# Mutating a minibinder against a Hyphomicrobiales response regulator

The target was a response regulator from Hyphomicrobiales.

Target sequence: MTMQARTSPSRDANRLVGSRILVVEDEFILAWELERELYAAGCASVRLVTLVEEALRELRFWQPDGVLLDLRMRDGLSSLPVADVLHDLGVPFVIVTGQNPDAVSERHRARPFLHKPCPTATILATLSRIMDEPVSTDDQVSHQS

Starting binder sequence: NSFSEEEIREYQIEILEETEEHVYGELKEYEELAKSDPEAAKKYELLKEYMEELHKRKQALEQ

Every structure and every effect on binding described here came from a computer prediction, and none was measured.

## Design 1: p.Phe3Tyr

Phe3, in the binder's opening loop, had no assignable contacts because the starting design could not be placed reliably on the target. When p.Phe3Tyr added a hydroxyl to its ring, what we saw was steady predicted binding. The placement remained uncertain, and the starting design stayed as the baseline.

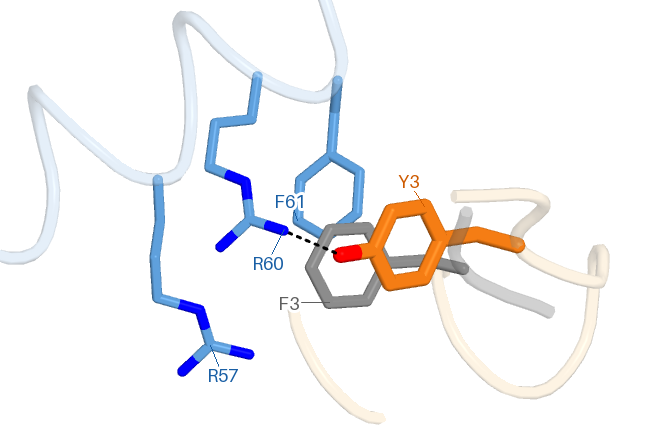
Binder p.Phe3Tyr near target Arg57, Arg60 and Phe61, with the old side chain in gray, the new one in orange and target residues in blue. Throughout, dashed lines are the polar contacts of just the one model drawn; the description keeps to bonds found in a majority of the models.

## Design 2: p.Leu46Ile and p.Arg57Thr

Leu46 and Arg57, on the binder's second helix, had no established partners. It seemed from the prediction that the p.Leu46Ile and p.Arg57Thr variant bound less strongly than the baseline. With no trustworthy pose, contacts could not explain why. Both mutations were dropped.

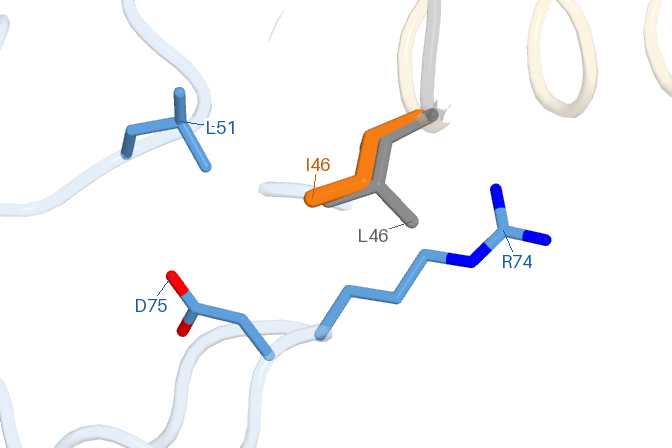
Binder p.Leu46Ile with target Leu51, Arg74 and Asp75, the old binder overlaid on the new pose.

## Design 3: p.Phe3Leu and p.Tyr50His

These mutations replaced two binder aromatics whose contacts were unknown, Phe3 in the loop and Tyr50 on the second helix. Relative to the baseline, they made for a poorer predicted binder. The complex was again too uncertain to interpret, and neither was kept.

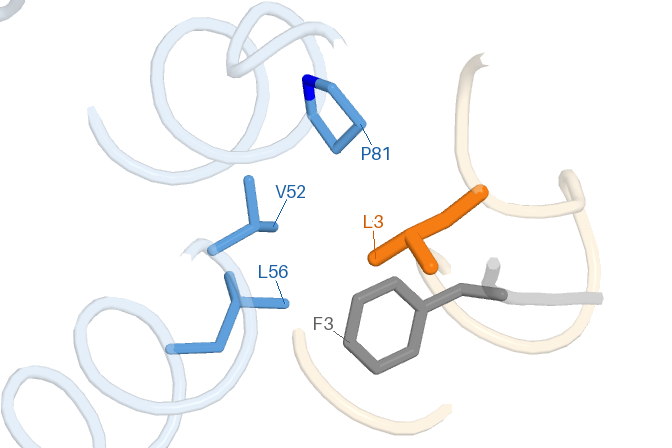
Binder p.Phe3Leu with target Val52, Leu56 and Pro81, the old binder superimposed on the new pose.

## Design 4: p.Phe3Val, p.Tyr11Leu and p.Glu53Leu

The binder's loop residue Phe3, first-helix Tyr11 and second-helix Glu53, all without defined partners, became aliphatic. When these mutations went in, the model showed looser binding. No dependable interface emerged to suggest which was responsible, and the baseline stood.

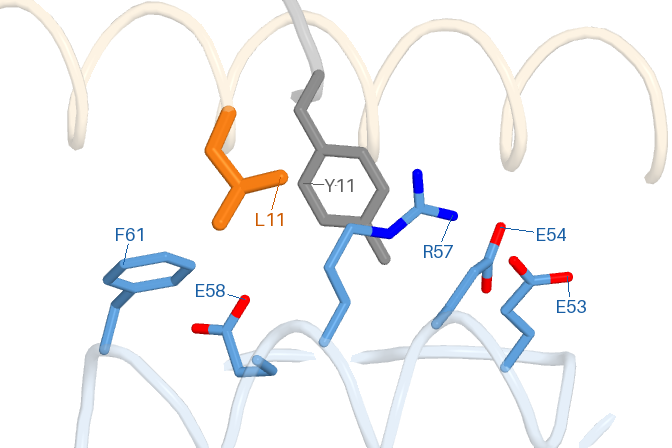
Binder p.Tyr11Leu beside target Glu53, Glu54, Arg57, Glu58 and Phe61.

## Design 5: p.Leu46Tyr and p.Glu49Ser

On the binder's second helix, where contacts were unresolved, Leu46 became aromatic and Glu49 became small and neutral. This variant appeared in the model to bind less strongly than the baseline. Its position on the target was too doubtful to offer a reason, and it was discarded.

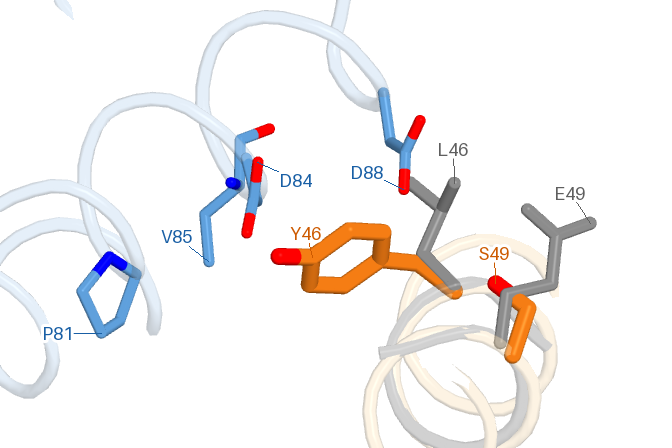
Binder p.Leu46Tyr and p.Glu49Ser with target Pro81, Asp84, Val85 and Asp88, the old binder overlaid on the new pose.

## Design 6: p.Tyr11His

Tyr11, on the binder's first helix and with no settled contacts, traded its phenol for a smaller imidazole ring. Relative to the baseline, p.Tyr11His made the design a better predicted binder.

The binder now had a credible pose. Its His11 rested against target Arg57, Glu58 and Phe61 and formed a hydrogen bond to that glutamate. A compact ring able to donate a hydrogen bond to a carboxylate probably suited this spot better than the longer tyrosine. This design became the baseline.

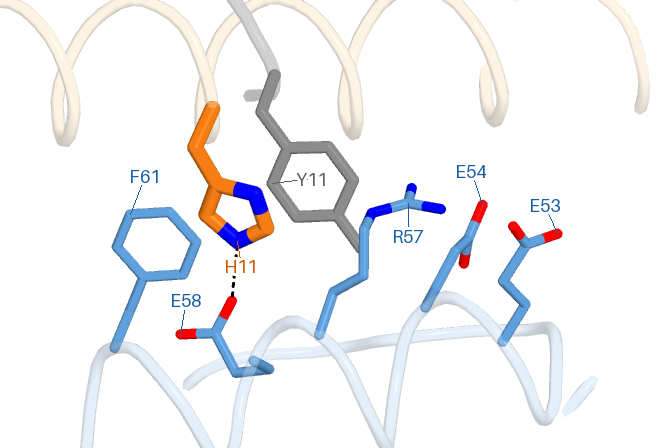
Binder p.Tyr11His among target Glu53, Glu54, Arg57, Glu58 and Phe61.

## Design 7: p.His22Arg and p.Tyr50Phe

His22, on the binder's first helix, lay against target Phe28 and Leu51, while Tyr50, on its second, met target Phe28 and Trp32. With p.His22Arg and p.Tyr50Phe introduced, what we saw was much tighter predicted binding.

Binder Arg22 kept the histidine's packing and added a hydrogen bond to target Thr50 and a salt bridge to target Glu54. Binder Phe50 kept its aromatic neighbors and also reached target Leu48. Elsewhere, binder Thr19 left target Phe28, and binder Glu18 came near the like-charged target Glu53.

Arginine plausibly suited a site needing both a greasy stem and a positive tip, and losing a hydroxyl may have suited the hydrophobic patch. Their contributions could not be separated, and both were carried forward.

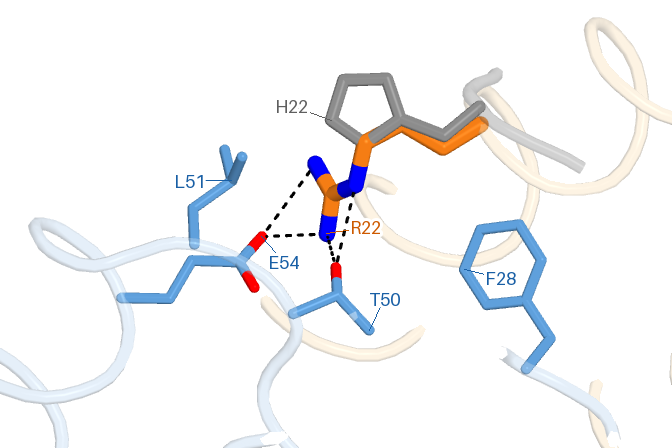
Binder p.His22Arg with target Phe28, Thr50, Leu51 and Glu54.

## Design 8: p.Leu47Met, p.Glu49Thr and p.Phe50His

On the binder's second helix, Leu47 touched target Phe28 and Ile29, Glu49 leaned on target Trp32, and Phe50 contacted target Phe28, Trp32 and Leu48. It seemed that the triple variant bound far less strongly than the baseline in the prediction.

The reliable pose disappeared. A polar histidine in a hydrophobic patch was a reasonable suspect, though either companion mutation could have contributed. None was retained.

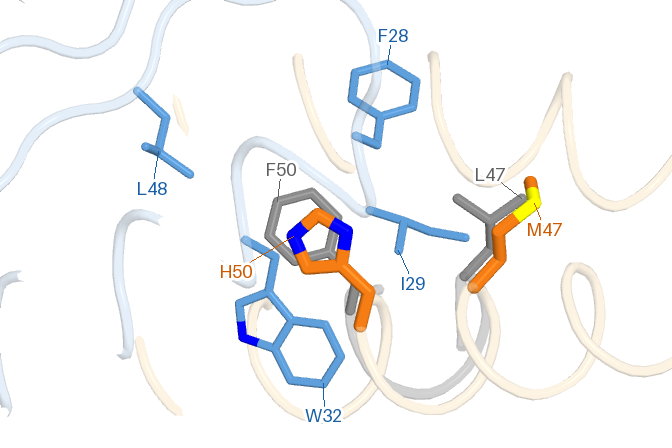
Binder p.Phe50His and p.Leu47Met with target Phe28, Ile29, Trp32 and Leu48.

## Design 9: p.Ile8Lys, p.Lys43Tyr and p.Glu52Gln

Ile8, on the binder's first helix, grazed target Phe61. On its second helix, Lys43 brushed target Ile29, and Glu52 had no lasting partner. Relative to the baseline, the three mutations gave a better predicted binder.

Binder Tyr43 now packed against target Ile29, whereas binder Lys8 and Gln52 were as little involved as their predecessors. A broad ring covering a hydrophobic side chain was the likeliest explanation, although it was not tested alone. All three joined the baseline.

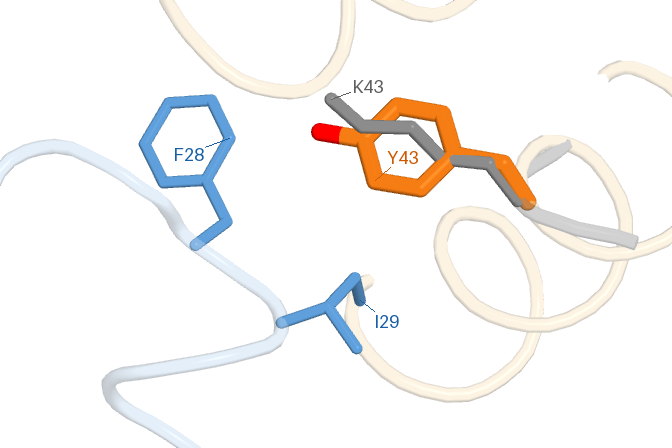
Binder p.Lys43Tyr next to target Phe28 and Ile29.

## Design 10: p.Glu18Arg and p.Arg22Gly

Glu18, on the binder's first helix, formed a salt bridge with target Arg57 while sitting near the target's acidic Glu53 and Glu54. Binder Arg22 engaged target Phe28, Thr50, Leu51 and Glu54. When both were mutated, computed binding loosened.

Binder Arg18 only skimmed target Leu51 and Glu54, and binder Gly22 scarcely reached target Phe28. That ring gained binder Thr19 but lost binder Leu47, while binder Glu14 took over the bridge to target Arg57. These shifts apparently could not replace the original side chains, and the baseline was unchanged.

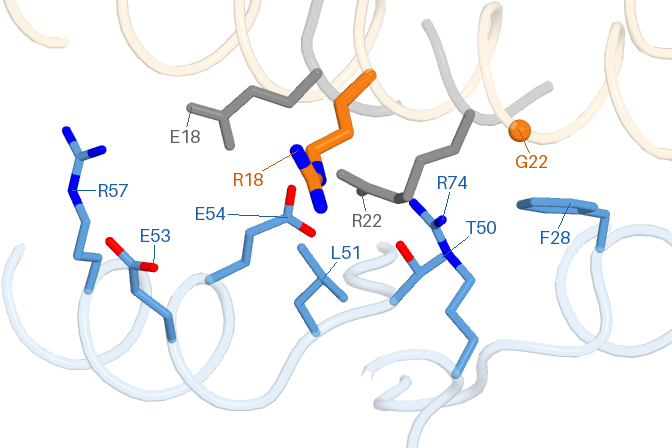
Binder p.Arg22Gly and p.Glu18Arg with target Phe28, Thr50, Leu51, Glu53, Glu54, Arg57 and Arg74.

## Design 11: p.Lys56Arg and p.Gln59Arg

Lys56 and Gln59, late in the binder's second helix, made no consistent contact with the target. The double arginine variant seemed, by prediction, to bind about as strongly as the baseline. Neither arginine found a partner, which probably explained the tie. Binder Glu18 moved away from target Glu53 without evident benefit, and the mutations were left behind.

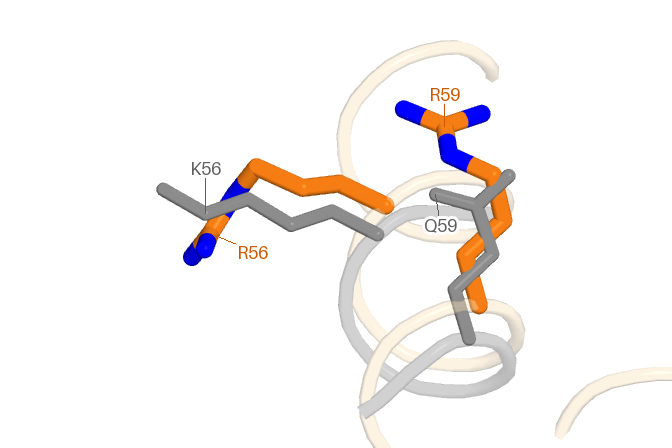
Binder p.Lys56Arg and p.Gln59Arg, with no target residue close enough to draw.

## Design 12: p.Gly25Glu and p.Lys42Glu

Neither Gly25 on the binder's first helix nor Lys42 on its second regularly touched the target. Relative to the baseline, turning both into glutamate gave an equivalent predicted binder. The new acids also stayed out of the interface, where their charge presumably mattered little. They were not adopted.

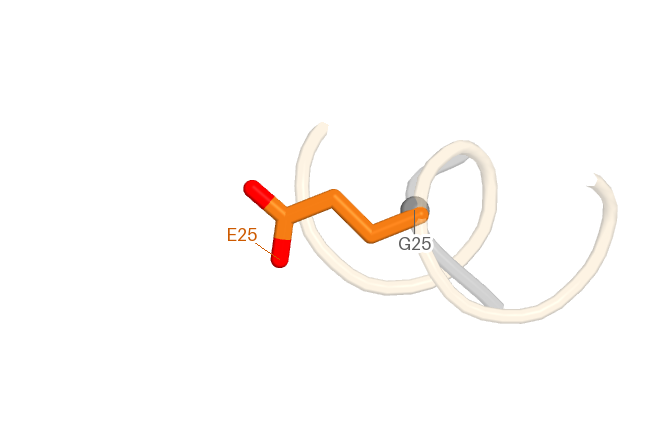
Binder p.Gly25Glu, with no target residue within drawing range.

## Design 13: p.His11Tyr and p.Tyr43Gln

Binder His11 sat against target Arg57, Glu58 and Phe61, hydrogen bonding to the glutamate, and binder Tyr43 covered target Ile29. Once p.His11Tyr and p.Tyr43Gln were introduced, we saw much looser predicted binding.

Binder Tyr11 kept the packing, but its hydrogen bond went to the backbone of target Glu54. Binder Gln43 hardly met target Ile29, and binder Glu18 lost both its bridge to target Arg57 and its closeness to target Glu53. Weakened contacts on both helices may have added up, and the pair was rejected.

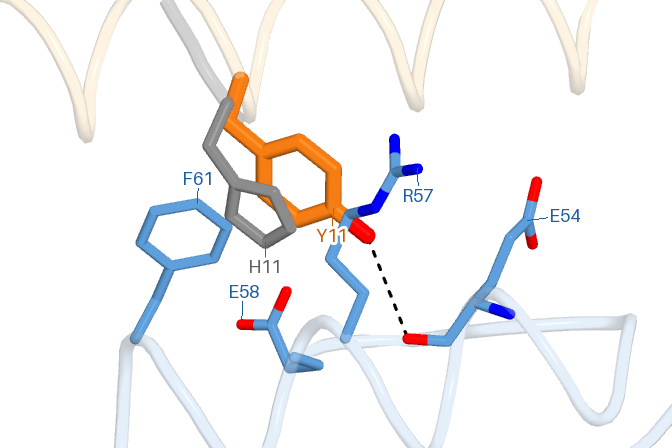
Binder p.His11Tyr with target Glu54, Arg57, Glu58 and Phe61.

## Design 14: p.Glu10Gln, p.Lys42Glu and p.Tyr44Leu

The binder's first-helix Glu10 and second-helix Lys42 and Tyr44 had no persistent target partners. In the model, this variant appeared to bind about as strongly as the baseline. The replacements found no partners either, suggesting that these positions tolerated change. The baseline stayed in place.

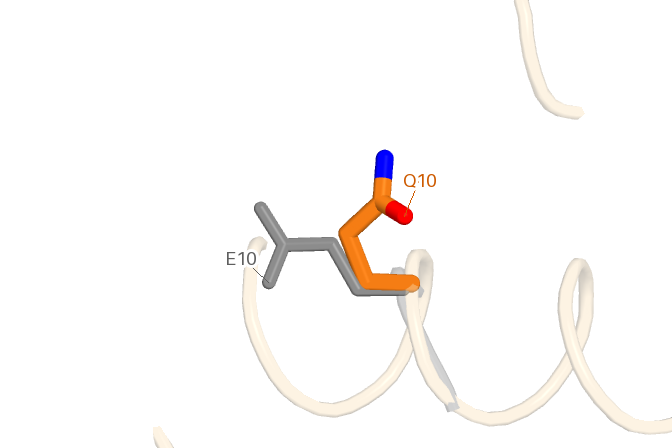
Binder p.Glu10Gln, with no target residue near enough to show.

## Design 15: p.His11Tyr and p.Phe50Tyr

Two binder residues returned to their original tyrosines: His11, the hydrogen bond partner of target Glu58, and Phe50, nestled among target Phe28, Trp32 and Leu48. Relative to the baseline, this made a far poorer predicted binder.

Binder Tyr11 still lay on target Arg57 and Glu58 but lost the hydrogen bond and the contact with target Phe61. Binder Tyr50 no longer reached target Leu48. Tyrosine may have been too long for the first site and too polar for the second, though the effects were not separable. Neither reversion was kept.

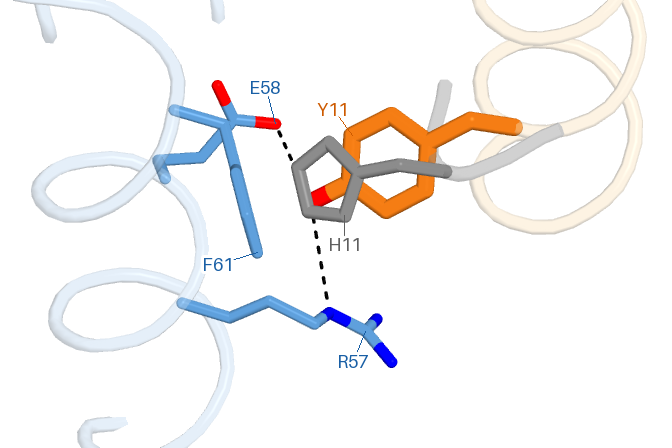
Binder p.His11Tyr beside target Arg57, Glu58 and Phe61.

## Design 16: p.Phe3Met

In the baseline, the binder's loop residue Phe3 rested on target Arg60 and Phe61. When p.Phe3Met went in alone, the prediction showed much looser binding.

Binder Met3 held on to target Phe61 but lost target Arg60, and binder Glu18 drifted from target Glu53. A flat aromatic ring can lie against both an arginine and another ring, which flexible methionine probably did less well. The binder kept Phe3.

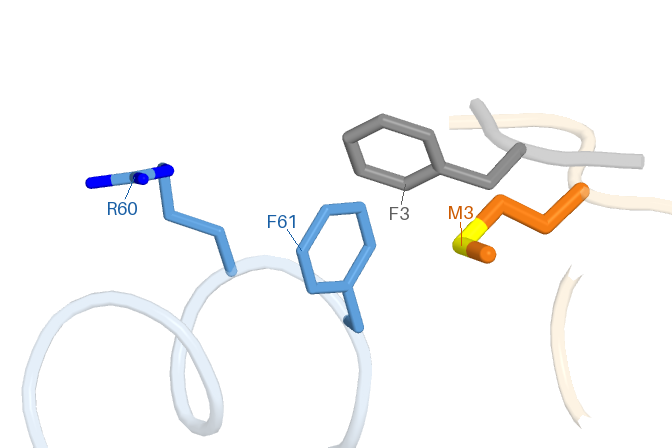
Binder p.Phe3Met with target Arg60 and Phe61.

## Design 17: p.Ile15Tyr and p.Arg22Lys

On the binder's first helix, Ile15 pressed against target Glu54, and Arg22 spanned target Phe28, Thr50, Leu51 and Glu54. It seemed from the model that the p.Ile15Tyr and p.Arg22Lys variant bound far less strongly than the baseline.

Binder Lys22 preserved the arginine's interactions except with target Leu51. Binder Tyr15 switched to target Leu48, packing there and hydrogen bonding to its backbone. Binder His11 lost its packing against target Glu58, and binder Glu18 moved off target Glu53. The bulky tyrosine may have unsettled the helix's fit, but the lysine could have shared the blame. Both were dropped.

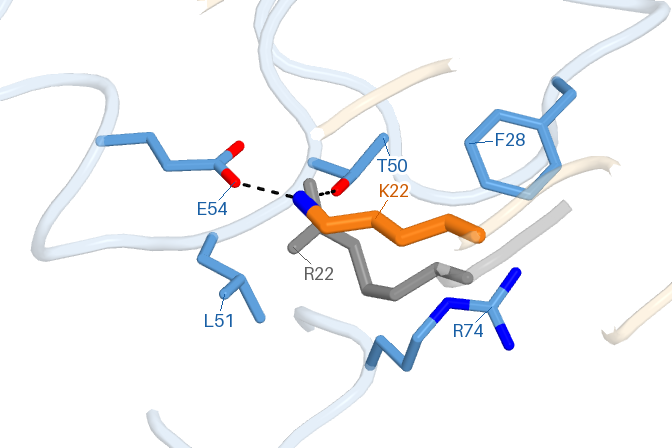
Binder p.Arg22Lys with target Phe28, Thr50, Leu51, Glu54 and Arg74.

## The final design

Design 9 was the best overall, carrying p.Ile8Lys, p.Tyr11His, p.His22Arg, p.Lys43Tyr, p.Tyr50Phe and p.Glu52Gln. It had a confidently modelled interface and was predicted to bind far better than the starting design.

Final binder sequence: NSFSEEEKREHQIEILEETEERVYGELKEYEELAKSDPEAAKYYELLKEFMQELHKRKQALEQ

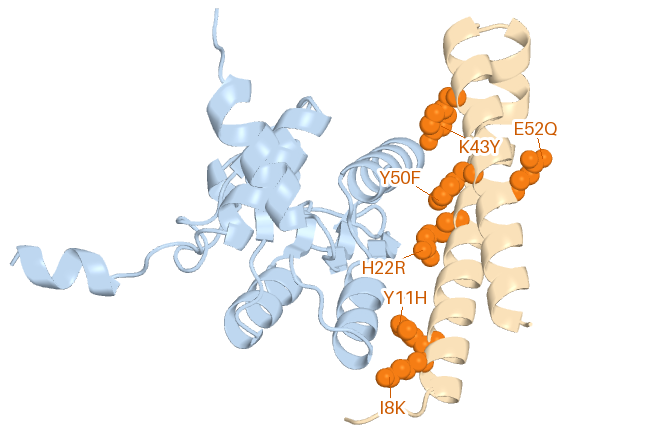
The whole final complex, with the target in pale blue, the binder in pale orange and the side chains that differ from the start as orange spheres.

## What this target wanted from a binder

Along the target helix bearing Glu54 to Phe61, the predictions favored an aromatic ring at binder position 3, against target Arg60 and Phe61, and histidine at position 11, hydrogen bonding to target Glu58. Single mutations supported both choices. Combined mutations also pointed to isoleucine at binder position 15 and arginine at 22, the latter joining hydrophobic packing to polar bonds with target Thr50 and Glu54.

On the target's hydrophobic patch of Phe28, Ile29, Trp32 and Leu48, the favored design placed binder Phe50 and Tyr43, though neither was tested alone. Binder Val23, Leu46 and Leu47 packed alongside them, and binder Glu49 and Glu53 lay against target Trp32. Salt bridges linked binder Glu18 to target Arg57, binder Glu26 to target Arg74, and binder Arg57 to target Glu35.

The predictions disfavored designs with a nonaromatic residue at binder position 3, tyrosine or leucine at 11, tyrosine at 15, glycine or lysine at 22, glutamine at 43, or a more polar ring at 50, although most of these came with other mutations. Changes confined to positions outside the interface left predicted binding about the same.